Binder substitutions against the thioesterase YigI

The target is the medium/long-chain acyl-CoA thioesterase YigI from a Rhodobacterales bacterium.

Target sequence: MIKKIEISFKKQIFMKTIGAYLGKTKSGYCEIILPFNKKITQQHGLVHGGILSTIADNACAFAAFSLMKDTFQPLTIEFKINFLTQQDYDYLIAKGIVLRAGKSITHTKSEIYSVLKKKETLISFSTATIKSTKIIKEL

Starting minibinder sequence: SDDDGESEEERRQRERARNAIDDNMERTLRDLDDGYGPDQIRGAAESLSEVARMFFKDPRELREALREIREFARRALQ

Co-folded model of the target and the binder:
Amino acid sequence: MIKKIEISFKKQIFMKTIGAYLGKTKSGYCEIILPFNKKITQQHGLVHGGILSTIADNACAFAAFSLMKDTFQPLTIEFKINFLTQQDYDYLIAKGIVLRAGKSITHTKSEIYSVLKKKETLISFSTATIKSTKIIKEL
Amino acid sequence: SDDDGESEEERRQRERARNAIDDNMERTLRDLDDGYGPDQIRGAAESLSEVARMFFKDPRELREALREIREFARRALQ
Repeated sequence: MIKKIEISFKKQIFMKTIGAYLGKTKSGYCEIILPFNKKITQQHGLVHGGILSTIADNACAFAAFSLMKDTFQPLTIEFKINFLTQQDYDYLIAKGIVLRAGKSITHTKSEIYSVLKKKETLISFSTATIKSTKIIKEL
Repeated sequence: SDDDGESEEERRQRERARNAIDDNMERTLRDLDDGYGPDQIRGAAESLSEVARMFFKDPRELREALREIREFARRALQ
């Protein structure tokens, strides 16, 4: 279970570029950690909404992926994010959580927390619908 | 370095980096048996090392941070 998630996450060069890595990962749950990074922080210390969207979507997809058969991979078919607030941070935690796993459709949420001097603040909330798709073989 | 050239903003960013590095090593070691595999540990070490290289300009501070991160990874991977 964890090995397939690690392999899939490593294939995303973008996540390495922004300094994101996998935190705690369990059945139906996935954390993505994003330490403070100049490259993604606007000049006022705020994180670009696209970055928040990326780690929220990834956390949802990998939480769902943790419950799929190894011959399937996640595909996000619907994603909505609410940007609740912004503040300074030492790092961000995106927590992806499965709400309900069906045969081919998994409903998920994610919460992003900013952490500043160990104090967590919820800064965004997302929902996503994740489709189980069979892993495609190249012909 | 402790020179007078470090701006207040640079000081704040360095402190953020130190906090991120220290706290994430601590929380990972605390919960090591609950949801962490080898690649997560290696990914954490790589990312936290990049944070250190980005924000620690004093060579002594950087070497110490990188050593601490290496030791974190060694212990977590045992």

All structures and binding outcomes here are computed predictions, not measurements.

Q: With the starting binder as the reference, is its substitution Y36->F beneficial, detrimental or neutral?

A: Strongly detrimental, by prediction. Binder loop residue Y36 rests against target G23 and K24. Phenylalanine lacks only the hydroxyl, which suggests that this group matters, but the variant cannot be placed reliably enough to show why.

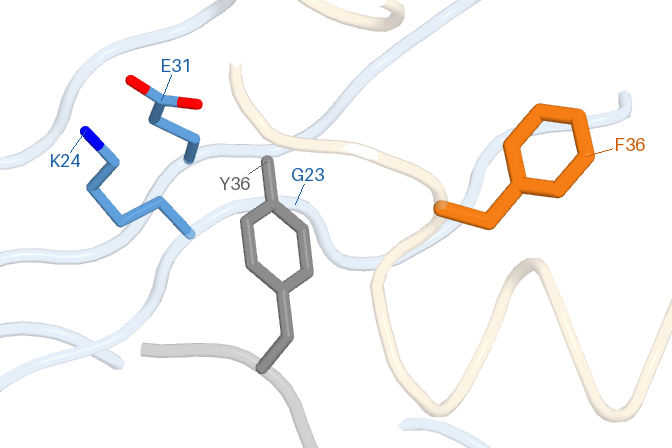
Y36->F overlaid on the reference pose near target G23, K24 and E31, with the old side chain gray, the new one orange and target residues blue. Here and below, any dashes link polar atoms that lie close in one sampled model; the discussion ignores those that don't recur across predictions.

Q: Does D23->E + G37->I help or hurt?

A: It hurts predicted binding badly. In the reference, first-helix D23 hydrogen-bonds to target Y91 and touches K118, while loop G37 grazes target E6. No dependable pose emerges; either the longer acid or the stiffer loop could be responsible.

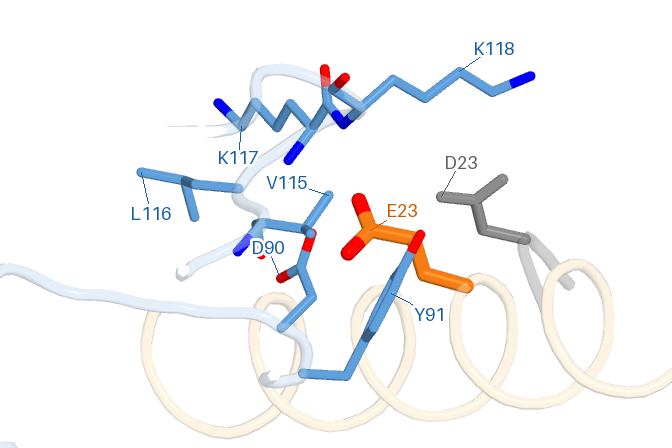
D23->E overlaid on the reference pose near target D90, Y91 and K118.

Q: How would binding shift if the binder took on E46->I?

A: It is predicted to stay about level, so the reference stands. E46, on the second helix, only brushes target K16, and isoleucine finds no lasting partner, so there seems little to lose.

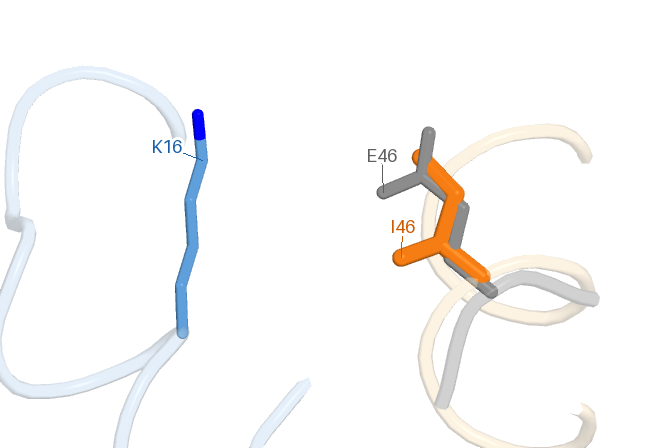
E46->I beside target K16.

Q: Would you expect N19->Q + D23->E to destabilise the complex?

A: Yes, the modelled complex is greatly destabilised. These first-helix residues lie against target D90, Y91 and K118, and lengthening each by one carbon leaves no credible pose. Both variants containing D23->E fare poorly, but neither isolates it.

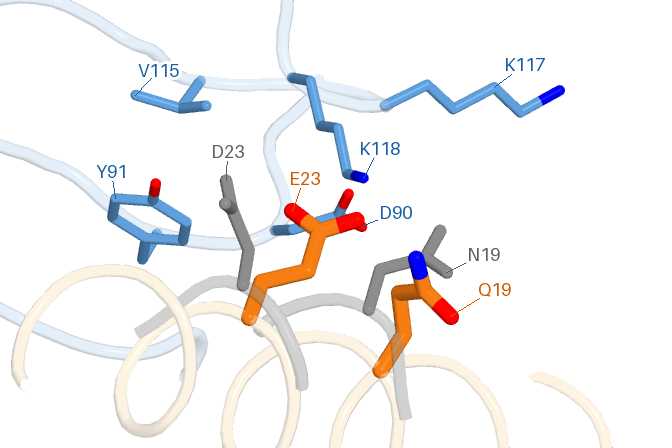
N19->Q + D23->E near target D90, Y91 and K118.

Q: Should D2->P + E9->D be avoided?

A: No, it boosts predicted binding and becomes the reference. Binder loop position 2 has no steady contact either way. First-helix D9 forms a salt bridge to target K38 that E9 lacks, and binder D23 gains one to target K118. These charge pairs may explain the gain, though the proline could contribute.

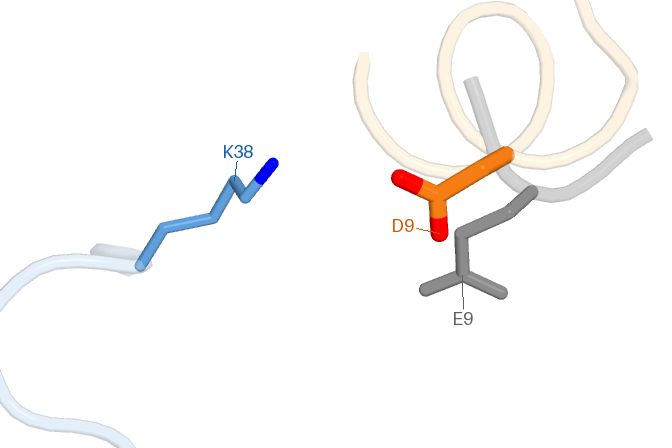
E9->D beside target K38.

Q: Would the Y36->L variant outcompete the reference for the target?

A: No, it is expected to lose by a wide margin. Leucine gives up the packing against target G23 and K24. Despite new contacts elsewhere, binder D34 loses its salt bridge to target K26, and binder G35 its backbone bond to target T25. Tyrosine appears to anchor this loop.

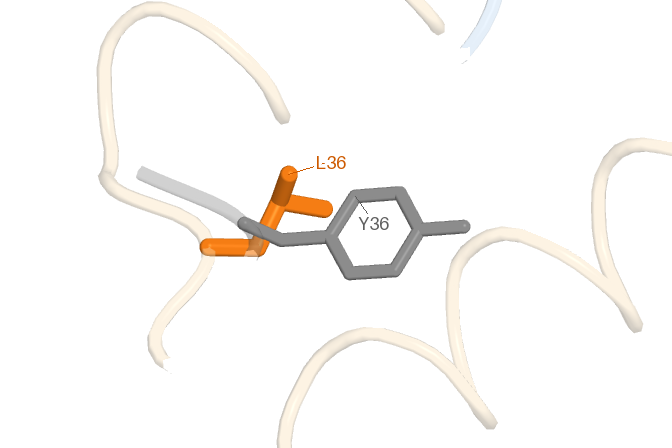
Y36->L, with the reference binder overlaid on the new pose.

Q: Which label fits D39->I + Q40->K: beneficial, detrimental or neutral?

A: Severely detrimental in the model. Early in the reference's second helix, D39 touches target E6, while Q40 meets target L22 and hydrogen-bonds to the G23 backbone. The variant has no trustworthy pose, so the cause remains unclear.

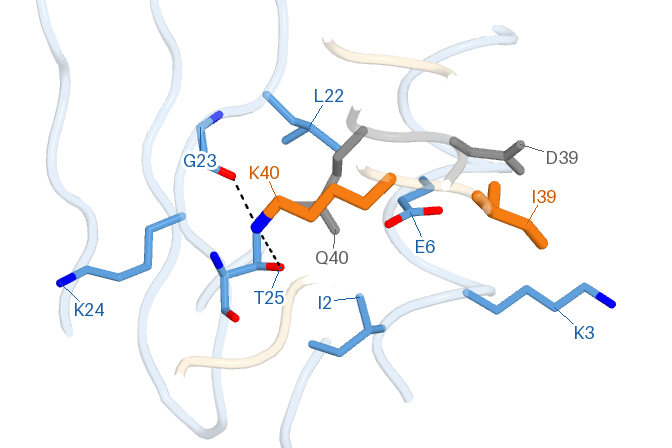
D39->I + Q40->K near target E6, L22 and G23.

Q: Does L48->I help or hurt?

A: It hurts predicted binding. Both side chains reach target Y21 from the second helix, so that contact does not explain the drop. Branching nearer the backbone may nudge the helices, since binder D23 and D31 lose packing against target K118 and K24.

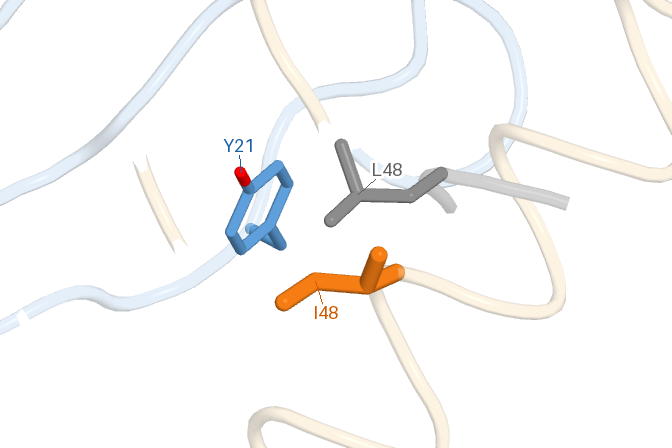
L48->I beside target Y21.

Q: How would binding shift with D4->P + M54->Q?

A: It is predicted to strengthen, and both substitutions join the reference. Binder loop position 4 still has no lasting partner. Second-helix M54 grazes target N37, and glutamine grazes N37 and K38. The contacts do not explain the gain, especially as binder N24 loses its hydrogen bond to target Y21.

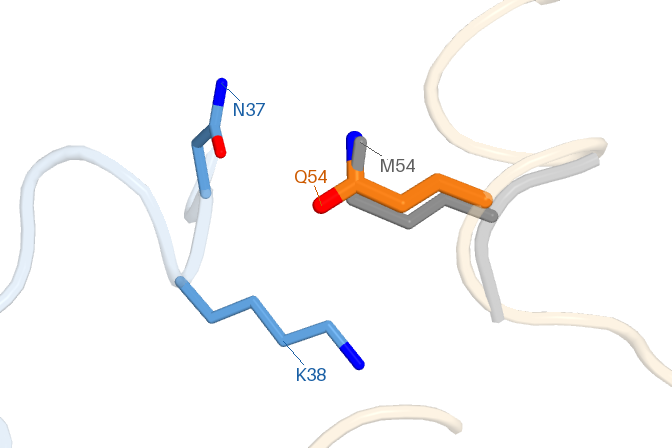
M54->Q near target N37 and K38.

Q: Would you expect E26->K + A44->F to destabilise the complex?

A: Yes, a large loss of stability is predicted. On the first helix, E26->K replaces a salt bridge to target K118 with two neighbouring positive charges. On the second, F44 meets target Y21 as alanine does, but is far bulkier. Binder G35 also loses its bond to target T25. Repulsion, crowding or both could be at work.

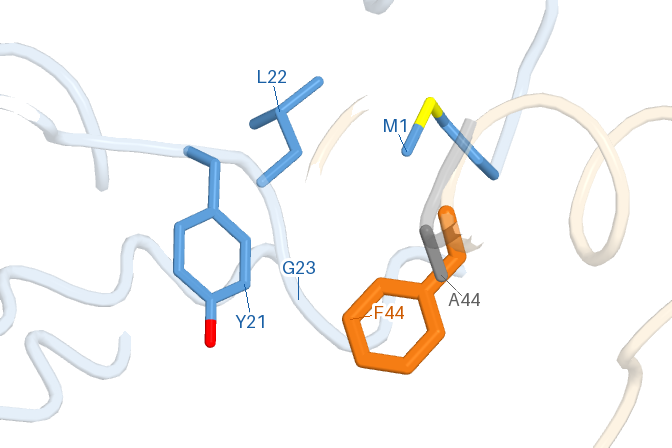
A44->F near target Y21, L22 and G23, with the reference binder overlaid on the new pose.

Q: Should Q40->H be avoided?

A: No, computed binding improves, making this the reference. Histidine keeps glutamine's contacts with target L22 and the G23 backbone, adds hydrogen bonds to target E6 and T25, and presses against E6 and G23. Its flat ring can donate and accept hydrogen bonds, which probably suits this spot between a target helix and strand.

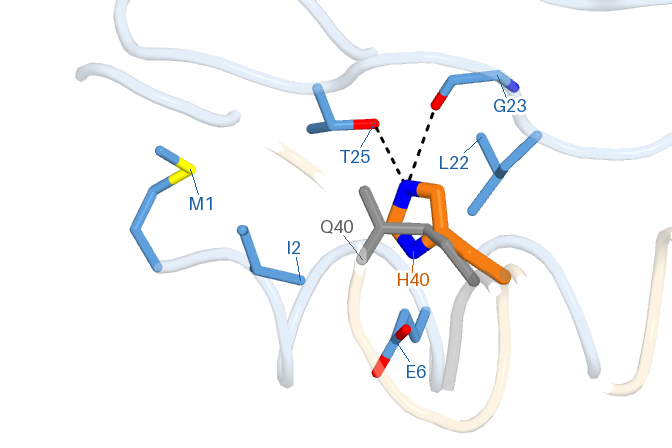
Q40->H among target E6, L22, G23 and T25.

Q: Would the R16->K + A44->L variant outcompete the reference?

A: No, it is expected to lose. First-helix K16 keeps arginine's contacts with target F36 and D88 and adds a salt bridge to D90. Binder L44 still meets target Y21, but binder D39 loses contacts with target E6. Bulk at position 44 is again a suspect, though never tested alone.

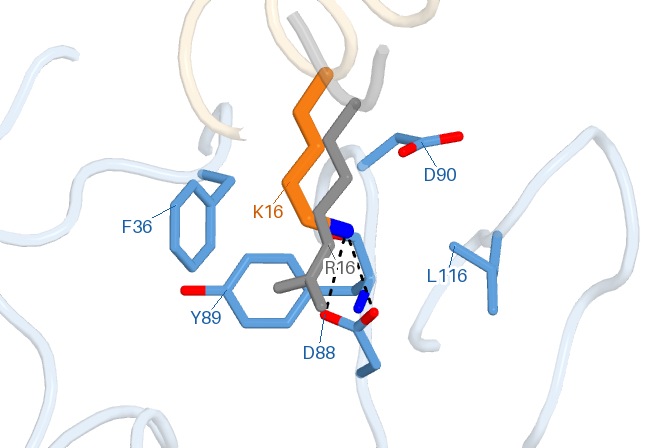
R16->K near target F36, D88, Y89 and D90.

Q: Is G35->D + F55->N beneficial, detrimental or neutral?

A: Highly detrimental, by prediction. In the reference, loop G35 bonds backbone to backbone with target T25, and second-helix F55 covers target F36, N37 and K38. No reliable pose remains, perhaps through loss of glycine's flexibility, the aromatic surface or both.

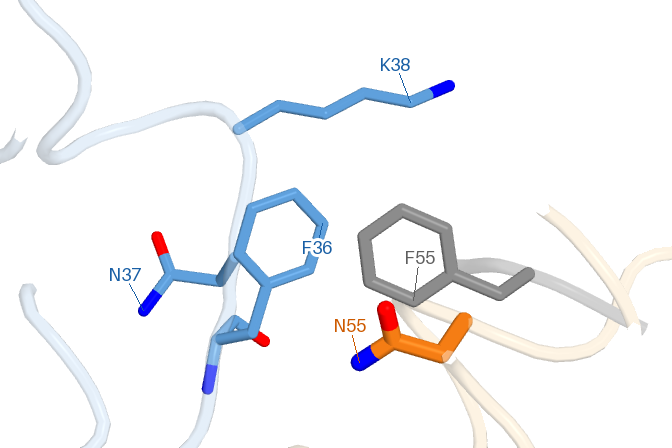
F55->N overlaid on the reference pose near target F36, N37 and K38.

Q: Does R16->N + S47->I help or hurt?

A: Neither, in the model, so the reference stays. Binder N16 still touches target F36 but trades the D88 salt bridge for a hydrogen bond to D90. Second-helix I47 loses serine's hydrogen bond to target G19 and lies against G19, Y21 and P35. The exchanges may cancel.

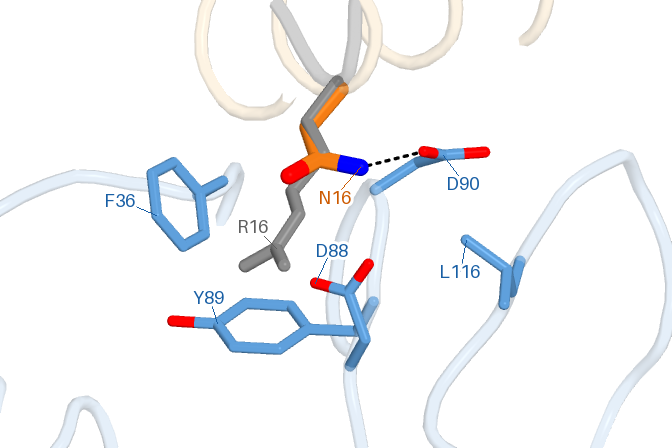
R16->N near target F36, D88 and D90.

Q: How would binding shift with A20->G + S47->T?

A: Little shift is predicted, and neither substitution is kept. First-helix G20 only skims target Y91, where alanine sits more closely. Binder T47 swaps a hydrogen bond for broader packing on target G19, Y21 and P35, again suggesting a tolerant position.

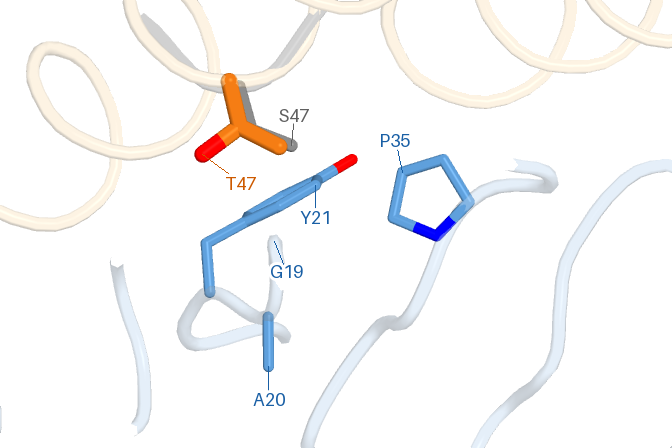
S47->T near target G19, Y21 and P35.

Q: Would you expect H40->Q + Q54->E to destabilise the complex?

A: Yes, the modelled complex is less stable. Binder Q40 lacks histidine's bonds to target E6 and T25, and binder E54 loses the reference's bond to the target K38 backbone. The earlier gain from Q40->H alone suggests that reversing it explains at least part of the drop.

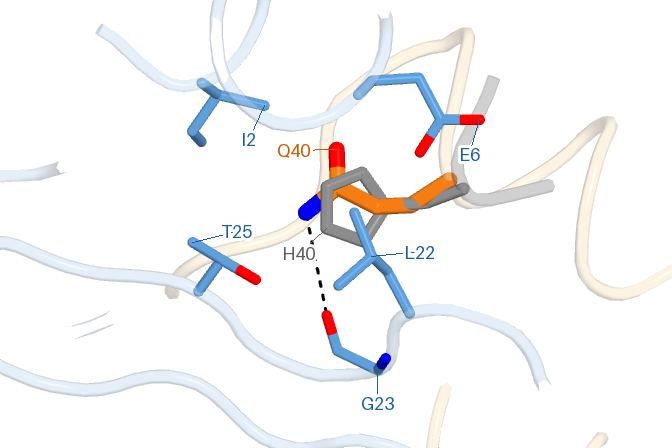
H40->Q among target E6, L22, G23 and T25.

Q: Should N24->D be avoided?

A: Yes, predicted binding drops sharply. First-helix N24 hydrogen-bonds to target Y21 and rests against Y91, whereas the variant finds no convincing pose. Aspartate is similar in size but charged and unable to donate a side-chain hydrogen bond, probably a poor match between two tyrosines.

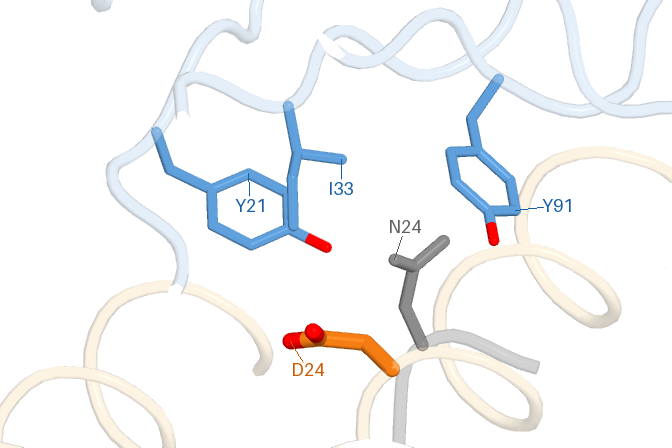
N24->D near target Y21, I33 and Y91.

Q: Would the A20->V + R27->K variant outcompete the reference?

A: No, it is expected to lose heavily. On the first helix, V20 reaches target P35 as well as Y91. Binder K27 keeps the salt bridge to target E31, but loses Y91 and approaches the target's positive K24. The pose shifts, possibly from added bulk or repulsion.

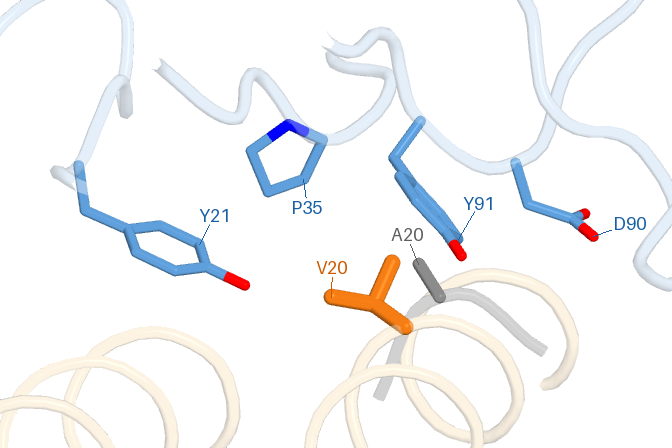
A20->V near target Y21, P35 and Y91.

The best design carries D2->P + D4->P + E9->D + Q40->H + M54->Q and is predicted to bind far better than the start.

Final sequence: SPDPGESEDERRQRERARNAIDDNMERTLRDLDDGYGPDHIRGAAESLSEVARQFFKDPRELREALREIREFARRALQ

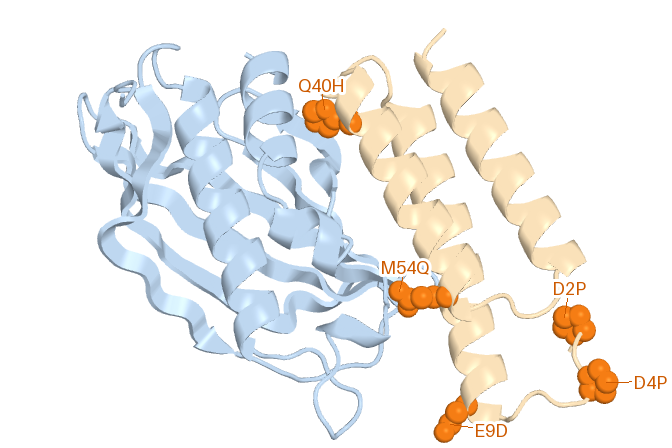
The final complex, with the target pale blue, the binder pale orange and side chains that differ from the start as orange spheres.

The predictions favor a first helix that surrounds target Y91 with small A20 and polar D23 and N24, while binder E26, R27 and D31 offer opposite charges to target K118, E31 and K24. In the binder's loop, they favor G35 and Y36 along the target strand from G23 to T25. On its second helix, H40 is the clearest single gain, with small A44 against target Y21, V51 against target P35 and aromatic F55 over target F36 to K38. Binder positions 16, 46 and 47 appear more forgiving.

The predictions disfavor phenylalanine or leucine at binder position 36, aspartate at 24 and isoleucine at 48. Less certainly, because the evidence comes from paired substitutions, they also disfavor lengthening binder D23, adding bulk at 20 or 44, replacing the loop glycines or F55, and placing lysines near the target's own.